Biochemist: The target is a Knr4/Smi1-like domain-containing protein from Bacillota: MVIDMNNISWKRVKPLQNSIEEFEKEQGLTIPNVLKELIQLHNGGRPSPNIFSTLSGKEVEMKALLSYNKQDIENIYKVIGYFKEQFNGKLLPFATEPSGDYFCLNLNNLSIVYWEHETNEISEVAKYGDSAYASFGLRNDES

The starting nanobody, numbered sequentially, is: EVQLVESGGGLVQAGGSLRLSCVASGITDSDYVMAWYRQPPGNERDWVATISNRRTSYADSVKGRFTVSRDNAKNTLYLQMNSLEPEDTATYYCWDNKRLIWGQGTLVTVSS

Predicted structure:
């Protein structure tokens, strides 16, 4: 059965110009399936609604999914090196915030976290399996 | 030598319907992600809809009016377009996410 994602509107979705497999090989990373489908469906897209809450109740704004196209302004290739070094490869950024923060996927447990660039603080947004997880267009039923 | 060939475009009055087809040669993988994009005259190519093995997704401007579907036995992607509006006038392109290739496009003109 094909899951309908009608509750989220996406704008400015960009066709992939580089494969996800190319990114994985180049970076020595594996993109989790929960995120890979979102990239394939909505690469670089801007969601609506775009305001989310951390588990502690802080409101955070998602601007756009990071694009897997090297030519796009907000692309994963520009940022992945920092995250690999800073977080020992355990956090995978997947979406931008207007002021320079990022939404990330924790690669150990697949939770969604929010990284604040000015403070270096990490806030949990949604645990894998929670109902709120699907609000990001990620699959809750992947195993 | 994989190719995508769109068909089904044409002139239609507002409120009408069309079904576009995109035939893909040489594709045998079960892991398909395919999409429709459209380019209105004088404008950039805009996303319309995407289908994977598990999900469909639509641009807000076409939700409820357009349906993307796939016939794997025929290697064919479809776009059923209902309640067409003049703003839907564009060249419609099929796109294969895995092979990163475009079709040549099929023109849809919606008259008032």
């Amino acid at each position: 059965m094909v899951i309908d994602m009608n509750n989220i509107s996406w704008k400015r979705v960009k066709p992939l110009q580089n494969s996800i497999e190319e990114f994985e090989k180049e970076q020595g990373l594996t993109i989790p399936n929960v995120l890979k489908e979102l990239i394939q469906l909505h690469n670089g897209g801007r969601p609506s609604p775009n305001i989310f809450s951390t588990l502690s109740g802080k409101e955070v704004e998602m601007k756009a999914l990071l694009s897997y196209n090297k030519q796009d302004i907000e692309n994963i290739y520009k940022v992945i090196g920092y995250f690999k070094e800073q977080f020992n490869g355990k956090l995978l950024p997947f979406a931008t915030e207007p002021s320079g923060d990022y939404f990330c996927l924790n690669l150990n447990n697949l939770s969604i976290v929010y990284w604040e660039h000015e403070t270096n603080e990490i806030s949990e947004v949604a645990k894998y399996g929670d109902s709120a997880y699907a609000s990001f267009g990620l699959r809750n039923d992947e195993s | 030598e994989v190719q995508l060939v769109e068909s089904g475009g044409g002139l239609v009055q507002a409120g009408g319907s069309l079904r576009l087809s995109c035939v893909a040669s040489g594709i045998t993988d079960s892991d398909y992600v395919m999409a429709w994009y459209r380019q209105p005259p004088g404008n950039e190519r805009d996303w319309v809809a995407t289908i994977s093995n598990r999900r469909t997704s639509y641009a807000d401007s076409v939700k409820g009016r357009f349906t993307v579907s796939r016939d794997n036995a025929k290697n064919t992607l479809y776009l059923q377009m209902n309640s067409l509006e003049p703003e839907d006038t564009a060249t419609y392109y099929c796109w294969d996410n895995k092979r990163l290739i475009w079709g040549q496009g099929t023109l849809v003109t919606v008259s008032s």

Structural biologist: All structures and binding effects here are computed predictions, not measurements.

Biochemist: What does S52D do in the binder's CDR2?

Structural biologist: S52 grazes target E37 and L41. The variant ranks far lower, with no reliable pose. Aspartate probably suffers beside a negative glutamate and a nonpolar leucine.

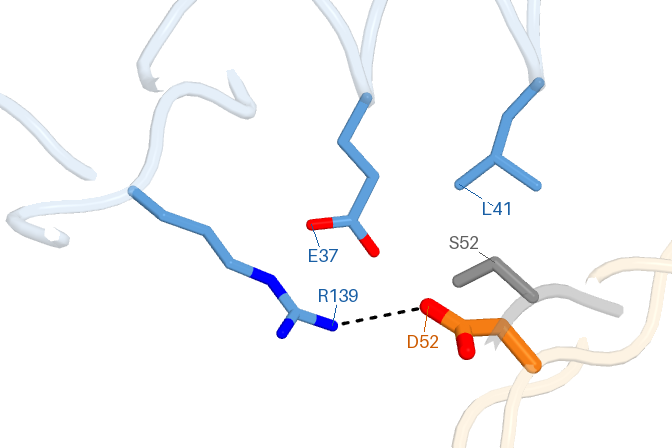
S52D near target E37 and L41, with the old side chain gray, the new one orange and target residues blue. Only one of the repeated predictions is pictured each time, with dashes for its possible hydrogen bonds; the text counts only contacts that most of the models share.

Biochemist: And S57R, in the same loop?

Structural biologist: S57 rests against target H42 and hydrogen-bonds to it. The modelled interface deteriorates sharply, leaving no dependable placement. Arginine may be too large for this spot.

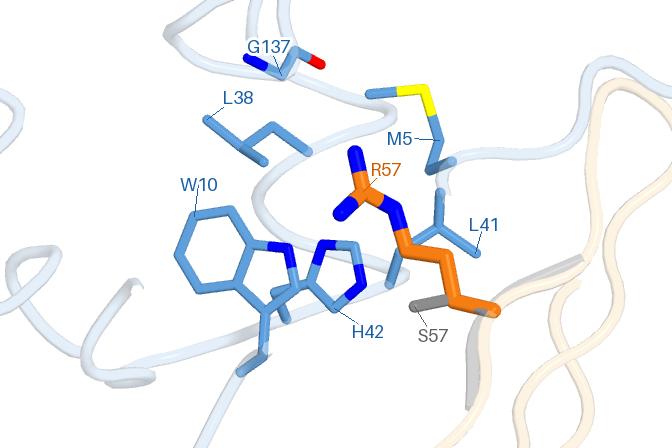
S57R laid onto the earlier pose, near target W10, L41 and H42.

Biochemist: What about R54P?

Structural biologist: R54, also in CDR2, forms a salt bridge with target D141 and lies near the target's like-charged R139. This is expected to be a much weaker binder. No convincing pose emerges, perhaps because proline restricts the loop's backbone.

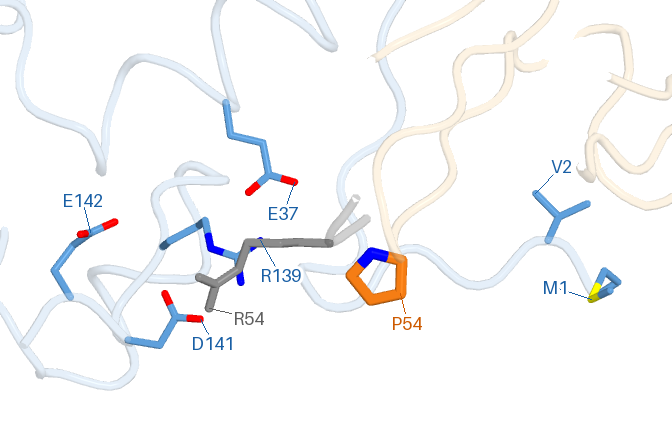
R54P near target E37, R139 and D141.

Biochemist: And R54K?

Structural biologist: Replacing that same bridging arginine leaves the ranking about level. Lysine stays near target R139 without bridging to D141, and binder R55 loses target M5, so both contacts look dispensable. The starting design stays.

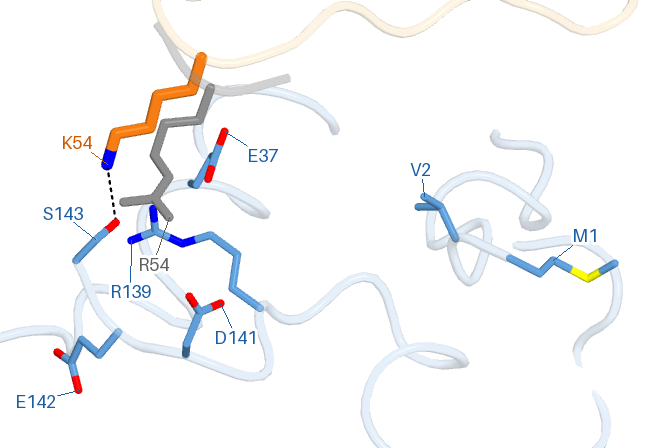
R54K near target R139 and D141.

Biochemist: How does V33I fare in CDR1?

Structural biologist: V33 leans on target Q40. The variant performs about equally in silico and is not kept. Isoleucine still meets Q40, its extra carbon apparently adding little, while binder R55 loses target M5 and R139.

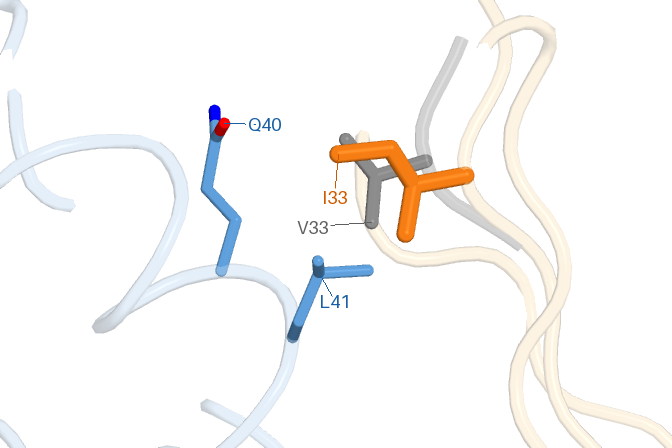
V33I near target Q40 and L41.

Biochemist: What happens with N97S in CDR3?

Structural biologist: N97 only brushes target L16 and Q40. Serine underperforms badly in silico, giving no trustworthy pose. A shorter side chain may fall out of reach, though such faint contacts hardly explain so large a drop.

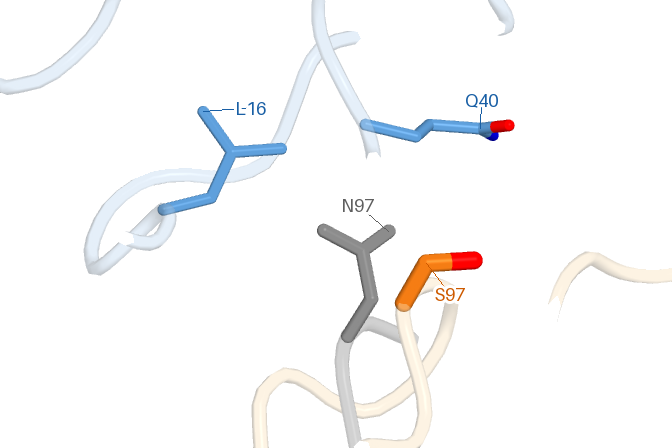
N97S near target L16 and Q40.

Biochemist: And D31K in CDR1?

Structural biologist: D31 has no consistent target partner. The design ranks far lower and cannot be placed reliably. The contacts do not explain why this charge reversal matters.

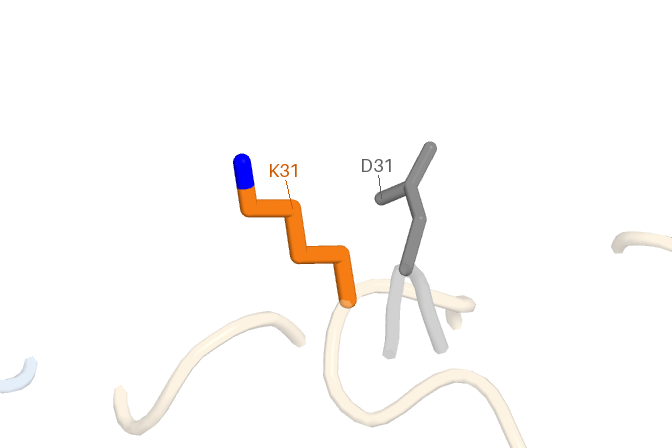
D31K laid onto the earlier pose, with no target residue close enough to draw.

Biochemist: What does S52T do?

Structural biologist: This is the serine skimming target E37 and L41. The modelled interface improves, making this the best design so far. Threonine settles against L41, while binder R55 loses target R139. The added methyl probably suits the leucine without bringing aspartate's charge.

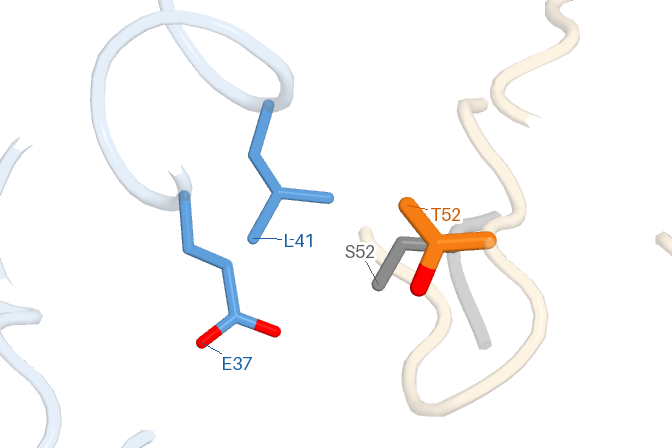
S52T near target E37 and L41.

Biochemist: And N97Q on top of that?

Structural biologist: N97 still just reaches target L16 and Q40. The variant ranks higher, and the substitution is carried forward. Glutamine lies against L16, which binder W95 and L100 relinquish, and L100 picks up target Q17. The extra length plausibly closes a gap that serine could not.

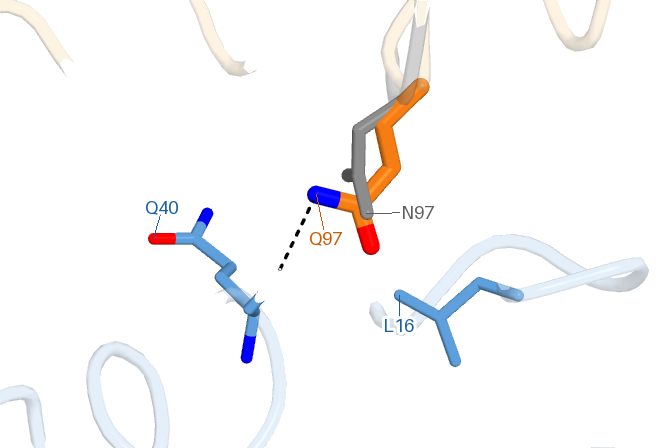
N97Q near target L16 and Q40.

Biochemist: What about T56N in CDR2?

Structural biologist: T56 makes no lasting target contact. This is expected to be a weaker binder and is dropped. Asparagine merely grazes target N6, which offers no clear explanation.

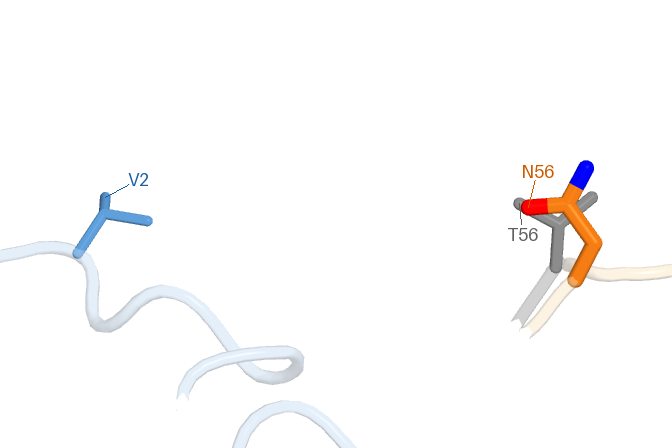
T56N near target V2.

Biochemist: How does the round with R55I+T56S+Y58M+W95L go?

Structural biologist: In CDR2, R55 lies against target E37 and L41, salt-bridging to E37, while T56 and Y58 lack steady partners. W95, in CDR3, rests on target P15. The combination greatly outperforms the best design so far in silico and replaces it.

I55 keeps both neighbours without the salt bridge, S56 skims target V2, I3 and D4, M58 stays unengaged, and L95 retains P15. Elsewhere, binder I51 gains target V2, binder Q97 hydrogen-bonds to the backbone of target L16, and binder L100 regains L16. Smaller side chains may let the surfaces fit more closely, but no single substitution can take the credit.

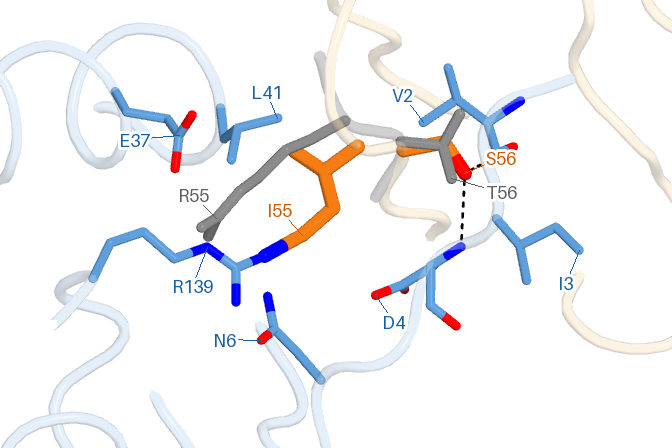
R55I+T56S near target V2, I3, D4, E37 and L41.

Biochemist: And T50S+I51V+N53D+S57V, all in CDR2?

Structural biologist: T50 contacts target L41, I51 sits against target V2, N53 brushes V2, and S57 hydrogen-bonds to target H42. The modelled interface deteriorates, so none is kept. S50 scarcely reaches L41, V51 and D53 have no steady contact, and V57 touches H42 without the bond. Lost packing and the missing hydroxyl could both contribute.

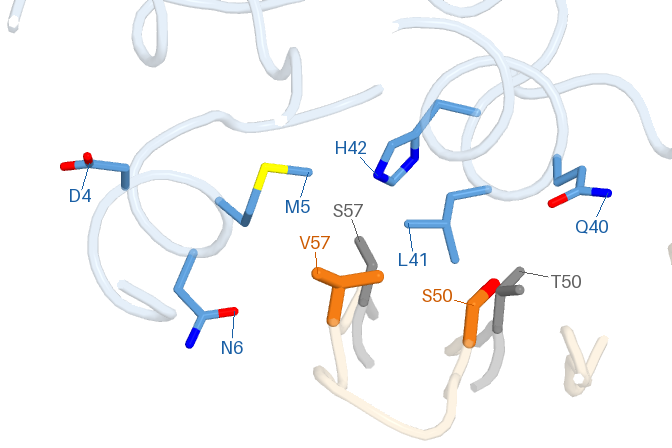
S57V+T50S near target Q40, L41 and H42.

Biochemist: What does S57R do in this newer background?

Structural biologist: S57 still has its hydrogen bond to target H42. Arginine again ranks far lower, with no credible pose, reinforcing the inference that room here is limited.

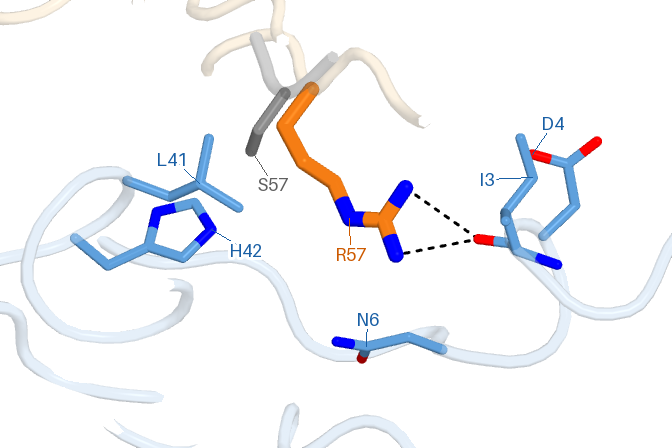
S57R near target L41 and H42.

Biochemist: What about I55Y+S56T+L95W+Q97I?

Structural biologist: I55 meets target E37 and L41, S56 skims the target's N-terminus, and L95 covers target P15. Q97 touches target L16 and hydrogen-bonds to the backbones of L16 and Q40. The variant underperforms heavily in silico and is discarded.

The nanobody adopts a different pose. Y55 meets target E118, T119 and N120, T56 has no steady partner, and W95 meets target Y82. I97 contacts target Y102, W115 and H117, with a backbone hydrogen bond to Y102. Added bulk and the loss of glutamine's amide may together disfavor the original site.

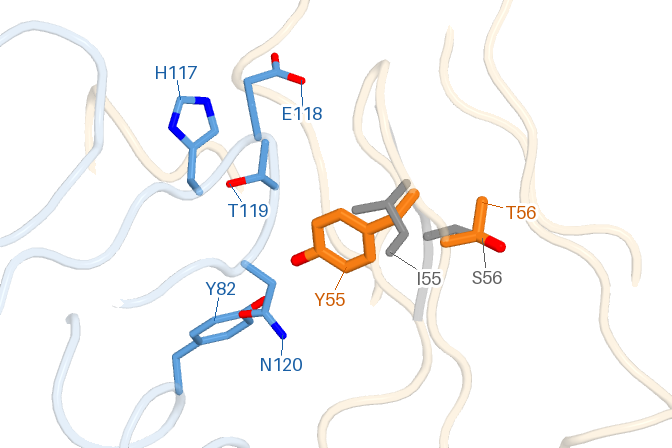
I55Y+S56T with the old binder laid onto the new pose, near target E118, T119 and N120.

Biochemist: And R54I?

Structural biologist: R54 now bridges to target E37 and D141, still close to R139. The ranking hardly moves, so arginine stays. I54 makes a backbone-to-backbone hydrogen bond with target I3, and binder I55 gains target R139. These contacts and reduced repulsion may offset the lost salt bridges.

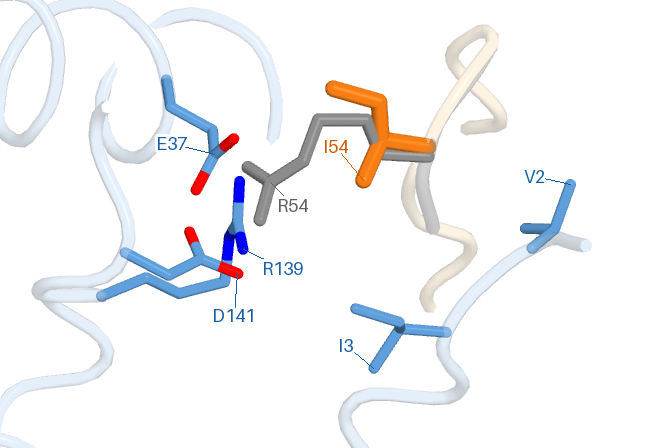
R54I near target I3, E37, R139 and D141.

Biochemist: What comes of V33A+I55A+S56Y+S57T?

Structural biologist: V33 touches target Q40, I55 target E37 and L41, and S56, faintly, the target's N-terminus, while S57 bonds to target H42. The result is expected to be a much weaker binder and is set aside.

A33 keeps Q40, A55 makes only glancing contacts, Y56 meets target V2, and T57 touches L41 and H42 without the hydrogen bond. Binder T52 gains a hydrogen bond to E37 and contact with L41, but binder R54 loses its E37 bridge. The losses at 55 and 57 are plausible causes, though neither is isolated.

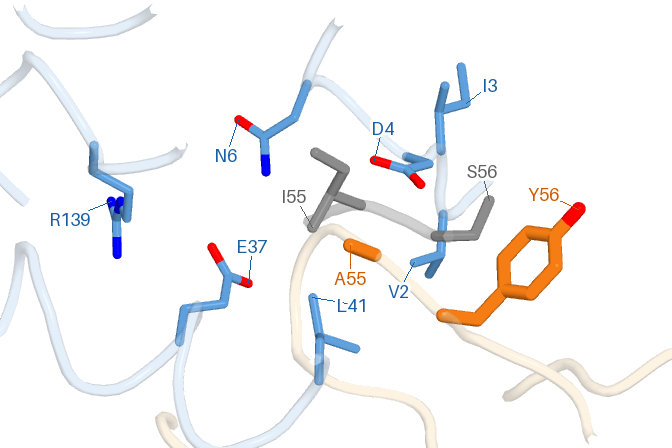
I55A+S56Y near target V2, E37 and L41.

Biochemist: And S56A?

Structural biologist: S56 lightly touches target V2, I3 and D4. The modelled interface is about as good as before, and serine stays. Alanine brushes target V2, I3 and M5, suggesting the hydroxyl matters little here.

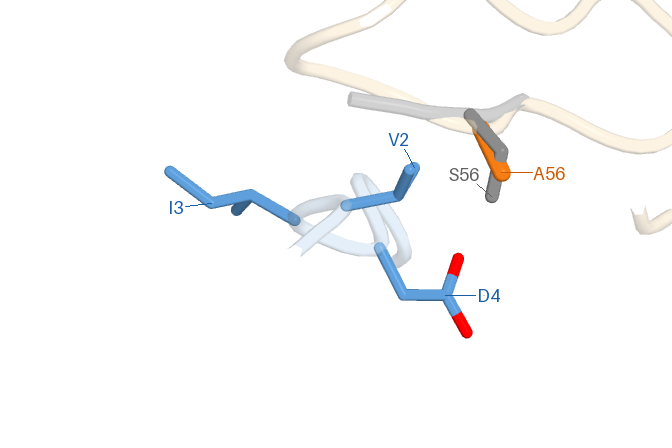
S56A near target V2, I3 and D4.

Biochemist: Which design is best overall?

Structural biologist: The one carrying S52T+R55I+T56S+Y58M+W95L+N97Q, which ranks far higher than the start and has a confidently predicted interface: EVQLVESGGGLVQAGGSLRLSCVASGITDSDYVMAWYRQPPGNERDWVATITNRISSMADSVKGRFTVSRDNAKNTLYLQMNSLEPEDTATYYCLDQKRLIWGQGTLVTVSS

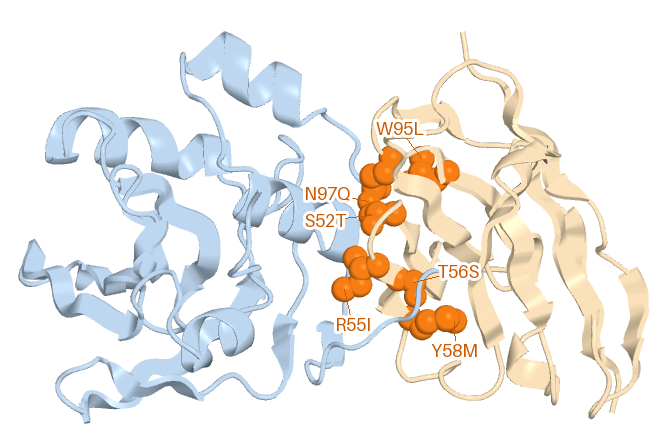
The whole final complex, target pale blue and binder pale orange, with side chains that differ from the start as orange spheres.

Biochemist: So what does this target want from a binder?

Structural biologist: The predictions favor nonpolar packing supported by a few hydrogen bonds. Binder Y37, L95 and W102 gather around target P15, and binder L100 runs along target L16 to S19. At the target's helix, binder V33 meets Q40, T50 and I55 meet L41, and W47 meets H42. Binder I51 covers target V2, and binder D60 hydrogen-bonds to target S9.

On the binder, they favor threonine at 52, a small hydrogen-bonding serine at 57, and glutamine at 97, long enough to reach the target's backbone. Medium aliphatic side chains at 55 and 95 are supported only as part of a combination. Position 54 tolerates lysine or isoleucine, 33 isoleucine, and 56 alanine.

They disfavor aspartate at 52, proline at 54, asparagine at 56, arginine at 57, serine at 97 and lysine at 31, along with the combinations that put tyrosine or alanine at 55.